How does a binder grip a surface that is both oily and charged? This site on the mRNA interferase YafQ sets aromatic and aliphatic side chains among lysines, an arginine and acidic residues. Covering the oily parts sheds water favorably, but covering a charge is costly unless it finds a partner.

The target sequence is: MFEVVFTGTFKKDYKRCIKHRLGISALDELIKQLEKTGTVPRTNKPHLLSGNLSGYWECHVKPDWLLIWLKDETNKVITLVGTGTHFDLFR

The binder is a nanobody, starting from: EVQLVESGGGLVQPGGSLTLSCAASGFSISDAVMAWYRQAPGKKRELVAYIGDEGDIDYMKSVKGRFTISRDNAKNSVYLQMNSLRAEDTAVYYCAAFLLLTITAYWGQGTLVTVSS

The predicted pose of the binder on its target:
Amino acid sequence: MFEVVFTGTFKKDYKRCIKHRLGISALDELIKQLEKTGTVPRTNKPHLLSGNLSGYWECHVKPDWLLIWLKDETNKVITLVGTGTHFDLFR
Amino acid sequence: EVQLVESGGGLVQPGGSLTLSCAASGFSISDAVMAWYRQAPGKKRELVAYIGDEGDIDYMKSVKGRFTISRDNAKNSVYLQMNSLRAEDTAVYYCAAFLLLTITAYWGQGTLVTVSS
Repeated sequence: MFEVVFTGTFKKDYKRCIKHRLGISALDELIKQLEKTGTVPRTNKPHLLSGNLSGYWECHVKPDWLLIWLKDETNKVITLVGTGTHFDLFR
Repeated sequence: EVQLVESGGGLVQPGGSLTLSCAASGFSISDAVMAWYRQAPGKKRELVAYIGDEGDIDYMKSVKGRFTISRDNAKNSVYLQMNSLRAEDTAVYYCAAFLLLTITAYWGQGTLVTVSS
């Protein structure tokens, strides 16, 4: 089990996803799985980012919808830092 | 235990009015984005209106000016006033709560609105 915490930026992103009519249930299911196992299914294509975002995890909630987190294996904490389309996240 | 209970649906003639109510328990609605969704037969569920934790309000284009979302924090309830109803408004209406502290979505069971002559 992991403790899941949320940044203020993530909360703003979550509200934007609701407003833009994204299917929020898919995101909620992935958050629950991160809490339980610290991972997401391979079909969501989880991977580590590099460069300026080195150390961050990313997956696809849907093809154009990303979820970004930090994972602390030692303390069993996952920090959700961002979600949304490529355009919204990397503007 | 979080619960959302919708009421107020029914059969109404075109041009008529209905008020939908959603009573929330197990959390304070002041900490959530509260929303109304609807699903017509054979269609995907769509966002009709929402009221955010900071009081921000938005409507789908086809209902703007006809529907009004509001909340009463003292009764822990949210409402949808539906005026100038049209046949295309026929759907099951669902109350939804998006709790921002836990990033968790809850859904009611739905209330049917039928607009027919």

Every structure and outcome here is a computational prediction, not a measurement. Residues are numbered sequentially along each chain, without an antibody numbering scheme.

At the start, the binder's CDR3 loop lays F98, L100 and I103 around target Y14. Binder V33 in CDR1 and D53 in CDR2 meet target K15, while binder Y50 rests on target K19 and framework residue L47 touches target R21. Each round applies one or more swaps to the best design so far.

Binder F98 lies against target Y14, I18 and I24. Were the binder to carry F98H, how would it fare? Likely on par with the start, so F98 stays. Histidine keeps only the packing on I18, which suggests that a smaller, more polar ring is enough here.

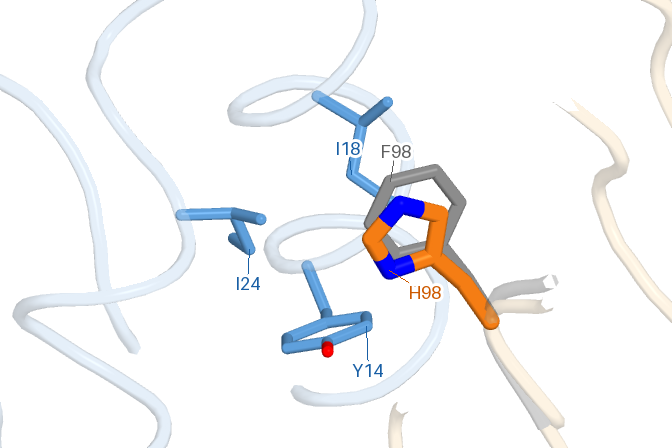
F98H is shown with target Y14, I18 and I24, with the old side chain in gray, the new one in orange and target residues in blue. Only one of the repeated predictions is pictured each time, with dashes for its possible hydrogen bonds; a bond that most other predictions lack is treated as absent in the text.

In CDR2, binder E54 only grazes target K15. Does E54W hurt binding? Yes, predicted binding suffers, and the swap is dropped. The variant has no reliable pose to inspect, but a bulky neutral ring may suit the neighborhood of a lysine less well than an acid does.

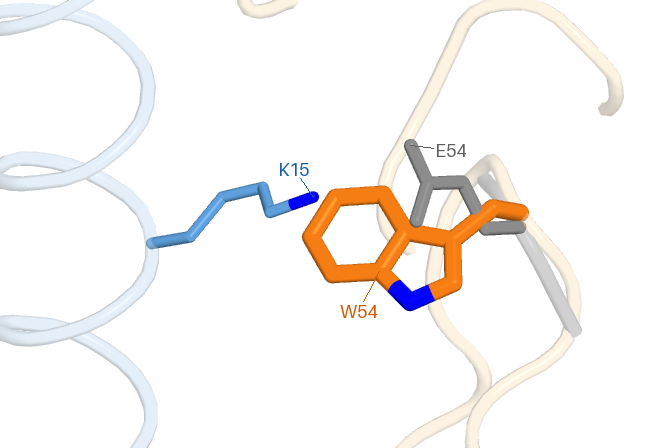
E54W is laid onto the earlier design's pose beside target K15.

Binder T104, in CDR3, makes glancing contact with target Y14. Is T104R positive, negative or null for affinity? Positive, by prediction, and this becomes the best design so far. Arginine forms a salt bridge with target E35, and binder V33 gains packing on target I18. The long, positive side chain probably helps by reaching an acid that threonine cannot.

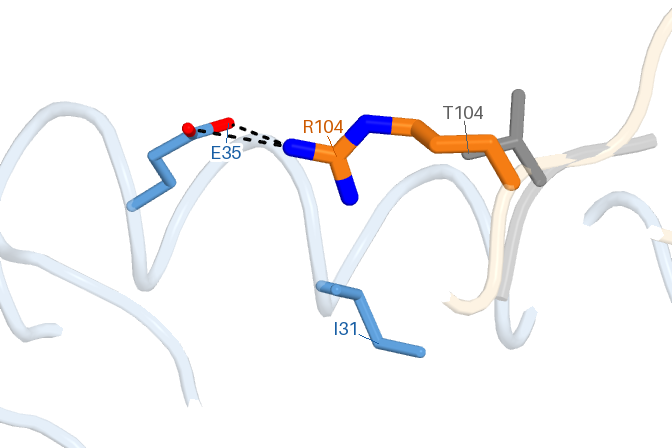
T104R is shown with target I31 and E35.

The next round pairs I29V, at a CDR1 position with no lasting target contact, with F98H, at the ring that meets target Y14, I18 and I24. Is binding lost? No, it is predicted to be roughly preserved, though neither swap is kept. V29 still makes no steady contact, while H98 touches I18 and hydrogen bonds to Y14, perhaps offsetting the reduced packing.

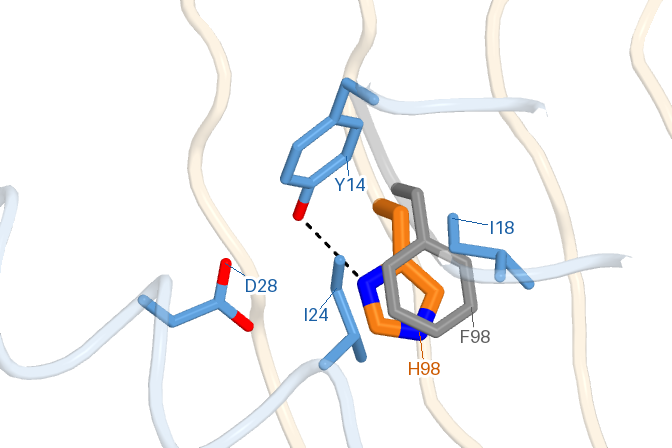
F98H is shown with target Y14, I18, I24 and D28.

Binder D53 forms a salt bridge with target K15. Is there any benefit from D53Q? None: it is a large predicted liability, and D53 stays. No dependable pose emerges. Glutamine can hydrogen bond but is longer and uncharged, so losing the charge pair is the likely cause.

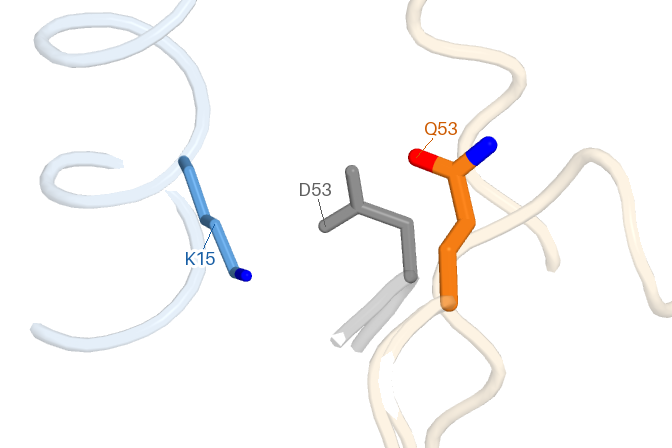
D53Q is shown with target K15.

In the best design so far, binder L100 leans on target K15. How would the binder fare with L100H? Likely far worse, so leucine remains. The variant cannot be placed with confidence. A lysine has a hydrocarbon stem beneath its charged tip, and leucine plausibly suits that stem better than a polar ring does.

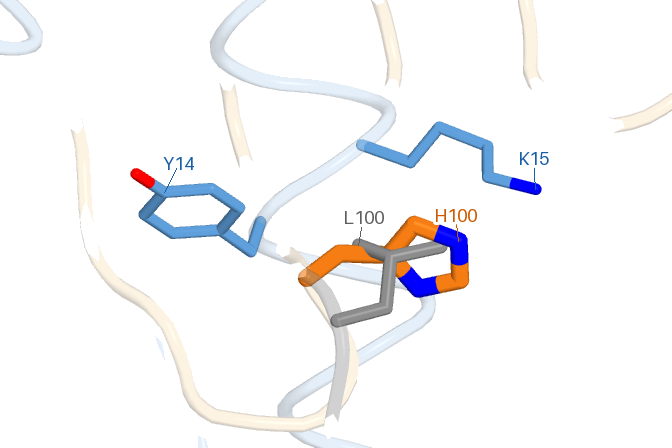
L100H is shown with target Y14 and K15.

Binder V33 touches target K15 and I18, and binder I103 nestles among target F6, F10 and Y14. Do V33R and I103F together hurt binding? Yes, predicted binding suffers badly, and both are discarded. There is no trustworthy pose. Arginine may repel K15, or phenylalanine may crowd the aromatic cluster, but this round cannot separate the two.

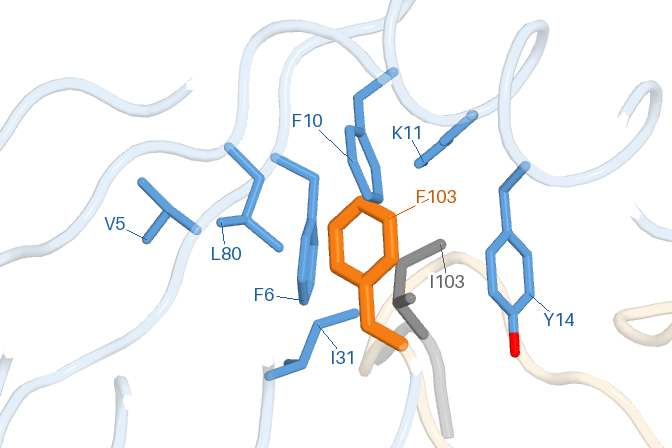
I103F is laid onto the earlier design's pose among target residues including F6, F10, Y14 and I31.

Binder D58, in CDR2, pairs its charge with target R21, while binder L100 rests on target K15. Would you rate D58W with L100Y as positive, negative or null? Strongly negative for predicted affinity, so neither is kept. No clear pose is found. Removing a salt bridge and adding bulky rings could each contribute.

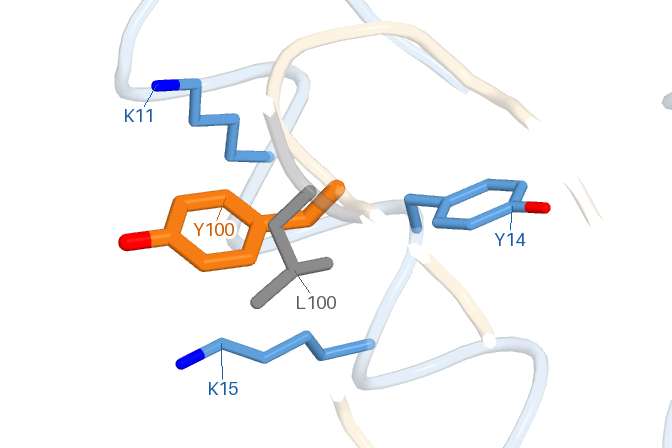
L100Y is laid onto the earlier design's pose near target K11, Y14 and K15.

Binder Y50 lies along target K19, and binder I103 contacts target F6, F10 and Y14. Is binding lost with Y50W and I103W? Yes, it is predicted to fall steeply, and the pair is set aside. Tryptophan may be too large at either position, though without a settled pose that remains a guess.

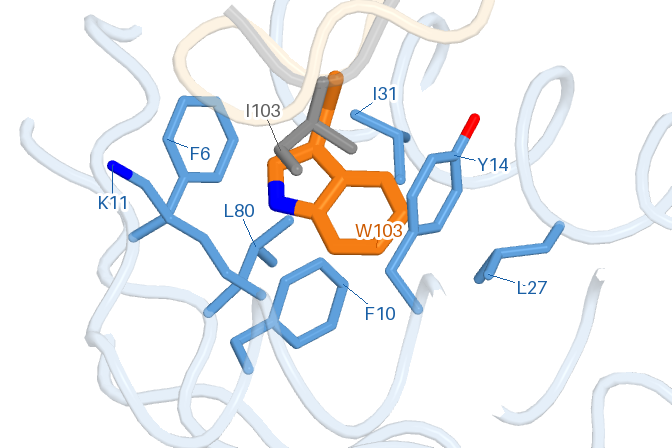
I103W is laid onto the earlier design's pose among target residues including F6, F10, Y14 and L27.

Now Y50H changes the ring on target K19, and R104G replaces the arginine paired with target E35. Is there any benefit? None: together they are a heavy predicted liability, and both are dropped. The pose is uncertain. Glycine cannot make the salt bridge and may loosen CDR3, but histidine could share the blame.

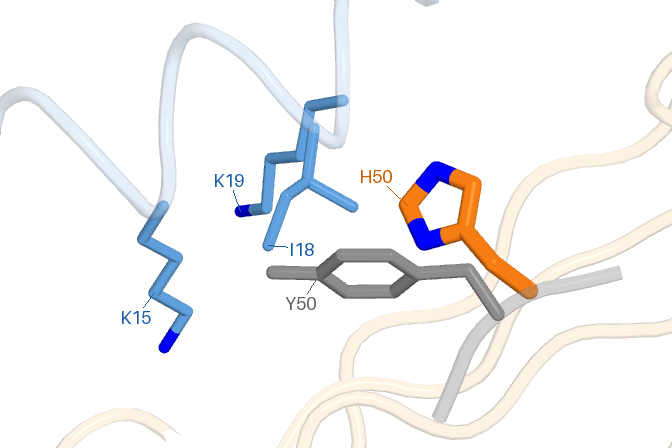
Y50H is shown with target K15, I18 and K19.

In CDR3, binder L101 brushes target F6, and binder A105 scarcely reaches target Y14 and D28. How would the binder fare with L101T and A105T? Likely better, and both swaps join R104 in the best design so far. T101 still only brushes F6, whereas T105 hydrogen bonds to Y14 and D28. Binder L47 loses its backbone hydrogen bond to target R21. The hydroxyl at 105 is a plausible source of the gain, although neither swap is tested alone.

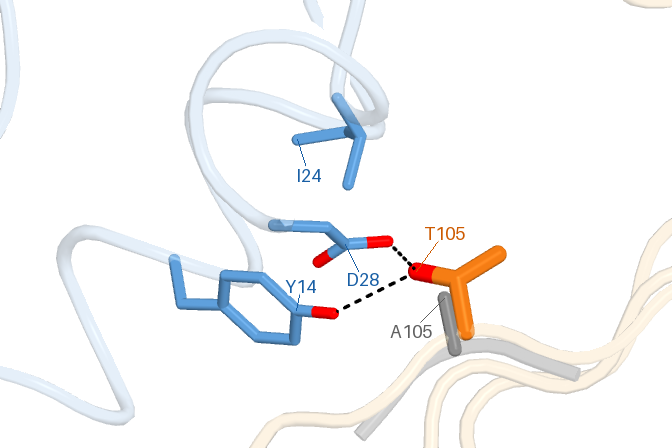
A105T is shown with target Y14, I24 and D28.

Binder Y59, in CDR2, lightly touches target R21, and binder L100 now lies against target Y14 and K15. Do Y59V and L100F hurt binding? Yes, predicted binding suffers, and neither is kept. V59 remains marginal, while F100 spreads onto target F6 and K11 as well. CDR2 gains contacts too, including salt bridges from D53 to target K11 and from E54 to K15. However, binder I103 leaves target F10, and binder T105 loses its bond to Y14. The larger ring may displace its neighbors, so more contact need not mean a better fit.

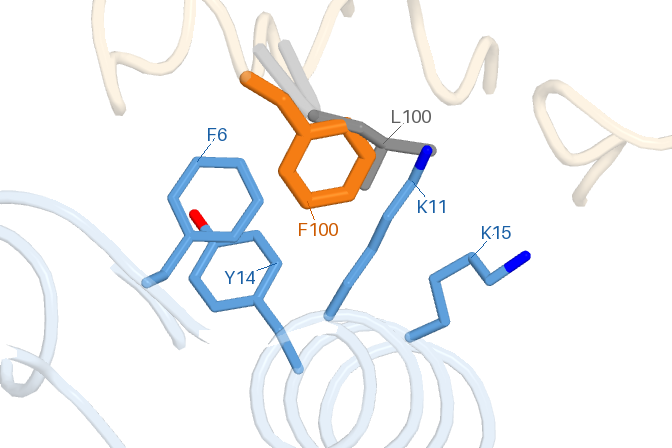
L100F is shown with target F6, K11, Y14 and K15.

Return to binder Y50, resting on target K19. Is Y50R positive, negative or null for affinity? Sharply negative, by prediction, so tyrosine stays. No convincing pose results. Arginine would bring a positive charge into a stretch already holding target K15, K19 and R21, making repulsion a reasonable explanation.

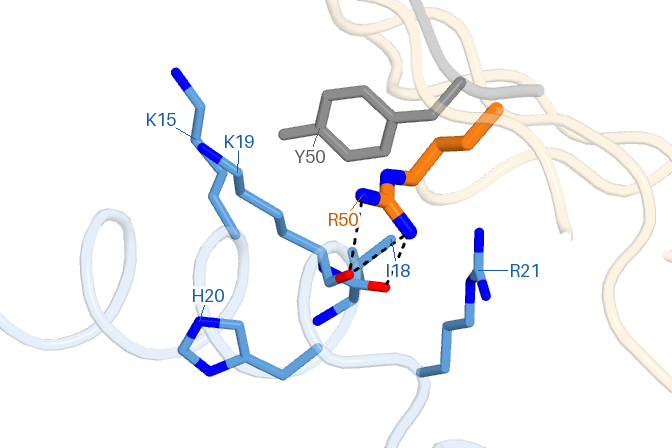
Y50R is shown with target K15, I18, K19, H20 and R21.

Binder T105 hydrogen bonds to target Y14 and D28. Is binding lost with T105N? Yes, predicted binding declines, and threonine is retained. Asparagine keeps only the bond to D28, and binder F98 also loses its packing on Y14. Elsewhere, binder L47, D56 and I103 gain interactions with target R21, K15 and I31, respectively. These mixed changes give no clear cause, though compact, branched threonine may simply fit better.

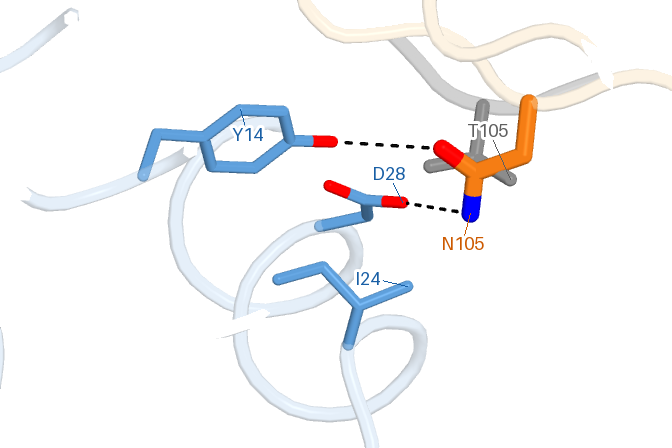
T105N is shown with target Y14, I24 and D28.

Binder G52, in CDR2, has no steady contact with the target. Is there any benefit from G52D? Yes, a predicted benefit, and the swap is carried forward. D52 forms a salt bridge with target K15, as does binder E54, and binder L47 regains its backbone bond to target R21. Surrounding the lysine with acids probably explains the gain. Binder T105 loses its bond to target Y14, so that bond appears dispensable.

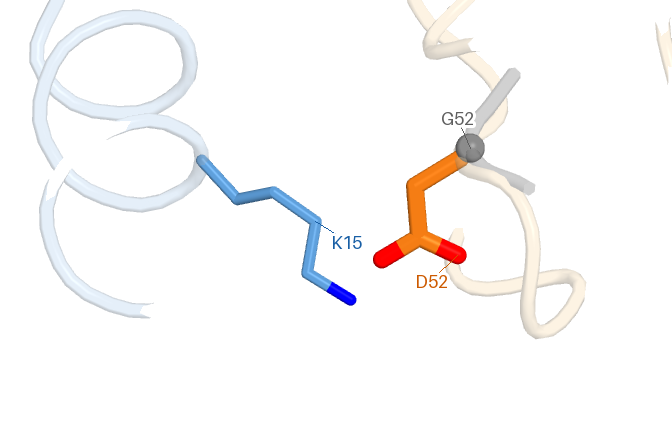
G52D is shown with target K15.

Binder Y50 still meets target K19, and binder L100 meets target Y14 and K15. Were the binder to carry Y50L and L100Y, how would it fare? Likely far worse, so both are left behind. L50 keeps contact with K19, and Y100 extends to target F6 and K11. Binder T105 gains a backbone hydrogen bond to target D28, but binder V33 comes away from K15. A ring at 100 may again disturb the fit, though the loss of the ring at 50 could matter too.

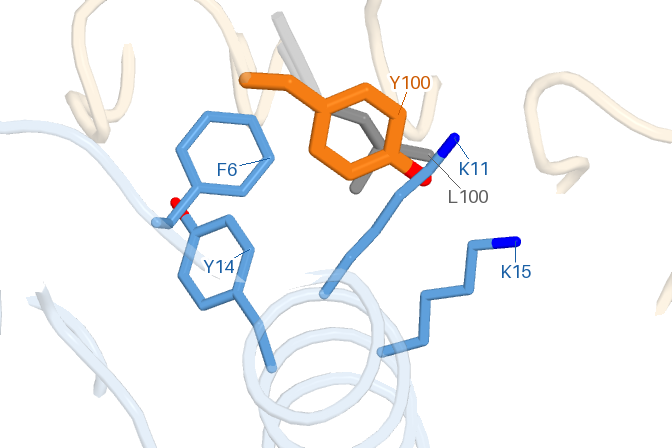
L100Y is shown with target F6, K11, Y14 and K15.

Binder E54 now pairs with target K15, and binder I103 sits against target F6, F10, Y14 and I31. Do E54W and I103F hurt binding? Yes, predicted binding suffers, and neither is adopted. W54 makes no stable contact, while F103 keeps isoleucine's partners and adds target L80. Binder T105 gains a backbone bond to target D28, but binder L47 loses its bond to target R21 and binder F98 slips off Y14. Since E54W is unfavorable alone in an earlier design, losing the acid may be explanation enough.

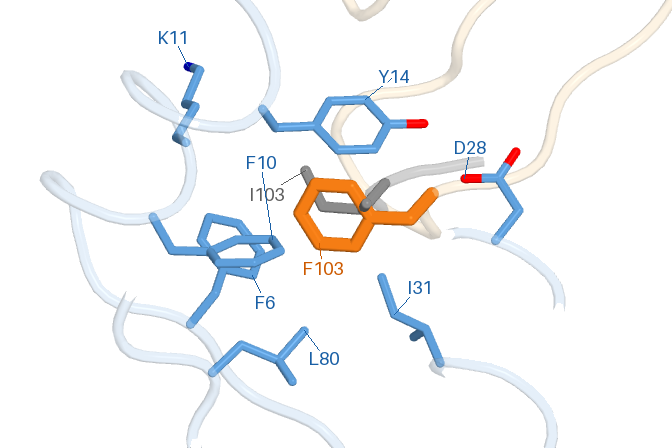
I103F is shown among target residues including F6, F10, Y14, I31 and L80.

Binder D52 holds a salt bridge to target K15. Would you rate D52Y as positive, negative or null? Strongly negative for predicted affinity, so aspartate stays. Tyrosine settles against target K19 instead, and binder L47 loses its backbone bond to target R21. The new packing seems a poor trade for the charge pair.

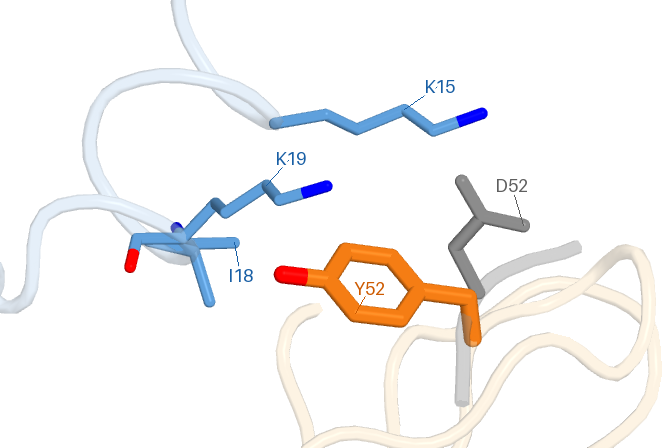
D52Y is shown with target K15, I18 and K19.

The best design overall carries G52D, L101T, T104R and A105T. It is predicted to bind far better than the start, with moderate confidence in its modelled interface.

Its sequence is: EVQLVESGGGLVQPGGSLTLSCAASGFSISDAVMAWYRQAPGKKRELVAYIDDEGDIDYMKSVKGRFTISRDNAKNSVYLQMNSLRAEDTAVYYCAAFLLTTIRTYWGQGTLVTVSS

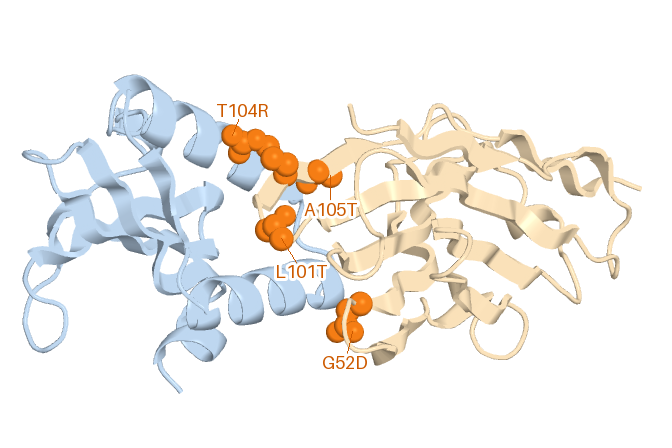
The final complex shows the target in pale blue and the binder in pale orange, with side chains that differ from the start as orange spheres.

What, then, does this target want? The predictions favor charges matched to each part of the site. Target K15 calls for acids at binder positions 52, 53 and 54, while target E35 suits a long, positive arginine at 104. A small hydrogen-bonding threonine at 105 serves target D28 better than asparagine does, though its advantage over alanine is seen only alongside L101T.

Between these polar anchors, the favored design packs valine at 33 against target K15 and I18, tyrosine at 50 against K19, leucine at 47 against R21, leucine at 100 against Y14 and K15, and isoleucine at 103 among F6, F10, Y14 and I31. Binder position 98 accepts either phenylalanine or histidine.

The predictions argue against removing the CDR2 acids, putting arginine at 50 or putting histidine at 100. Designs with larger aromatic rings at 100 or 103 also fare worse, even where they touch more of the target, but those rings always arrive with another swap. Moderately sized aliphatic side chains remain the better supported choice at both positions.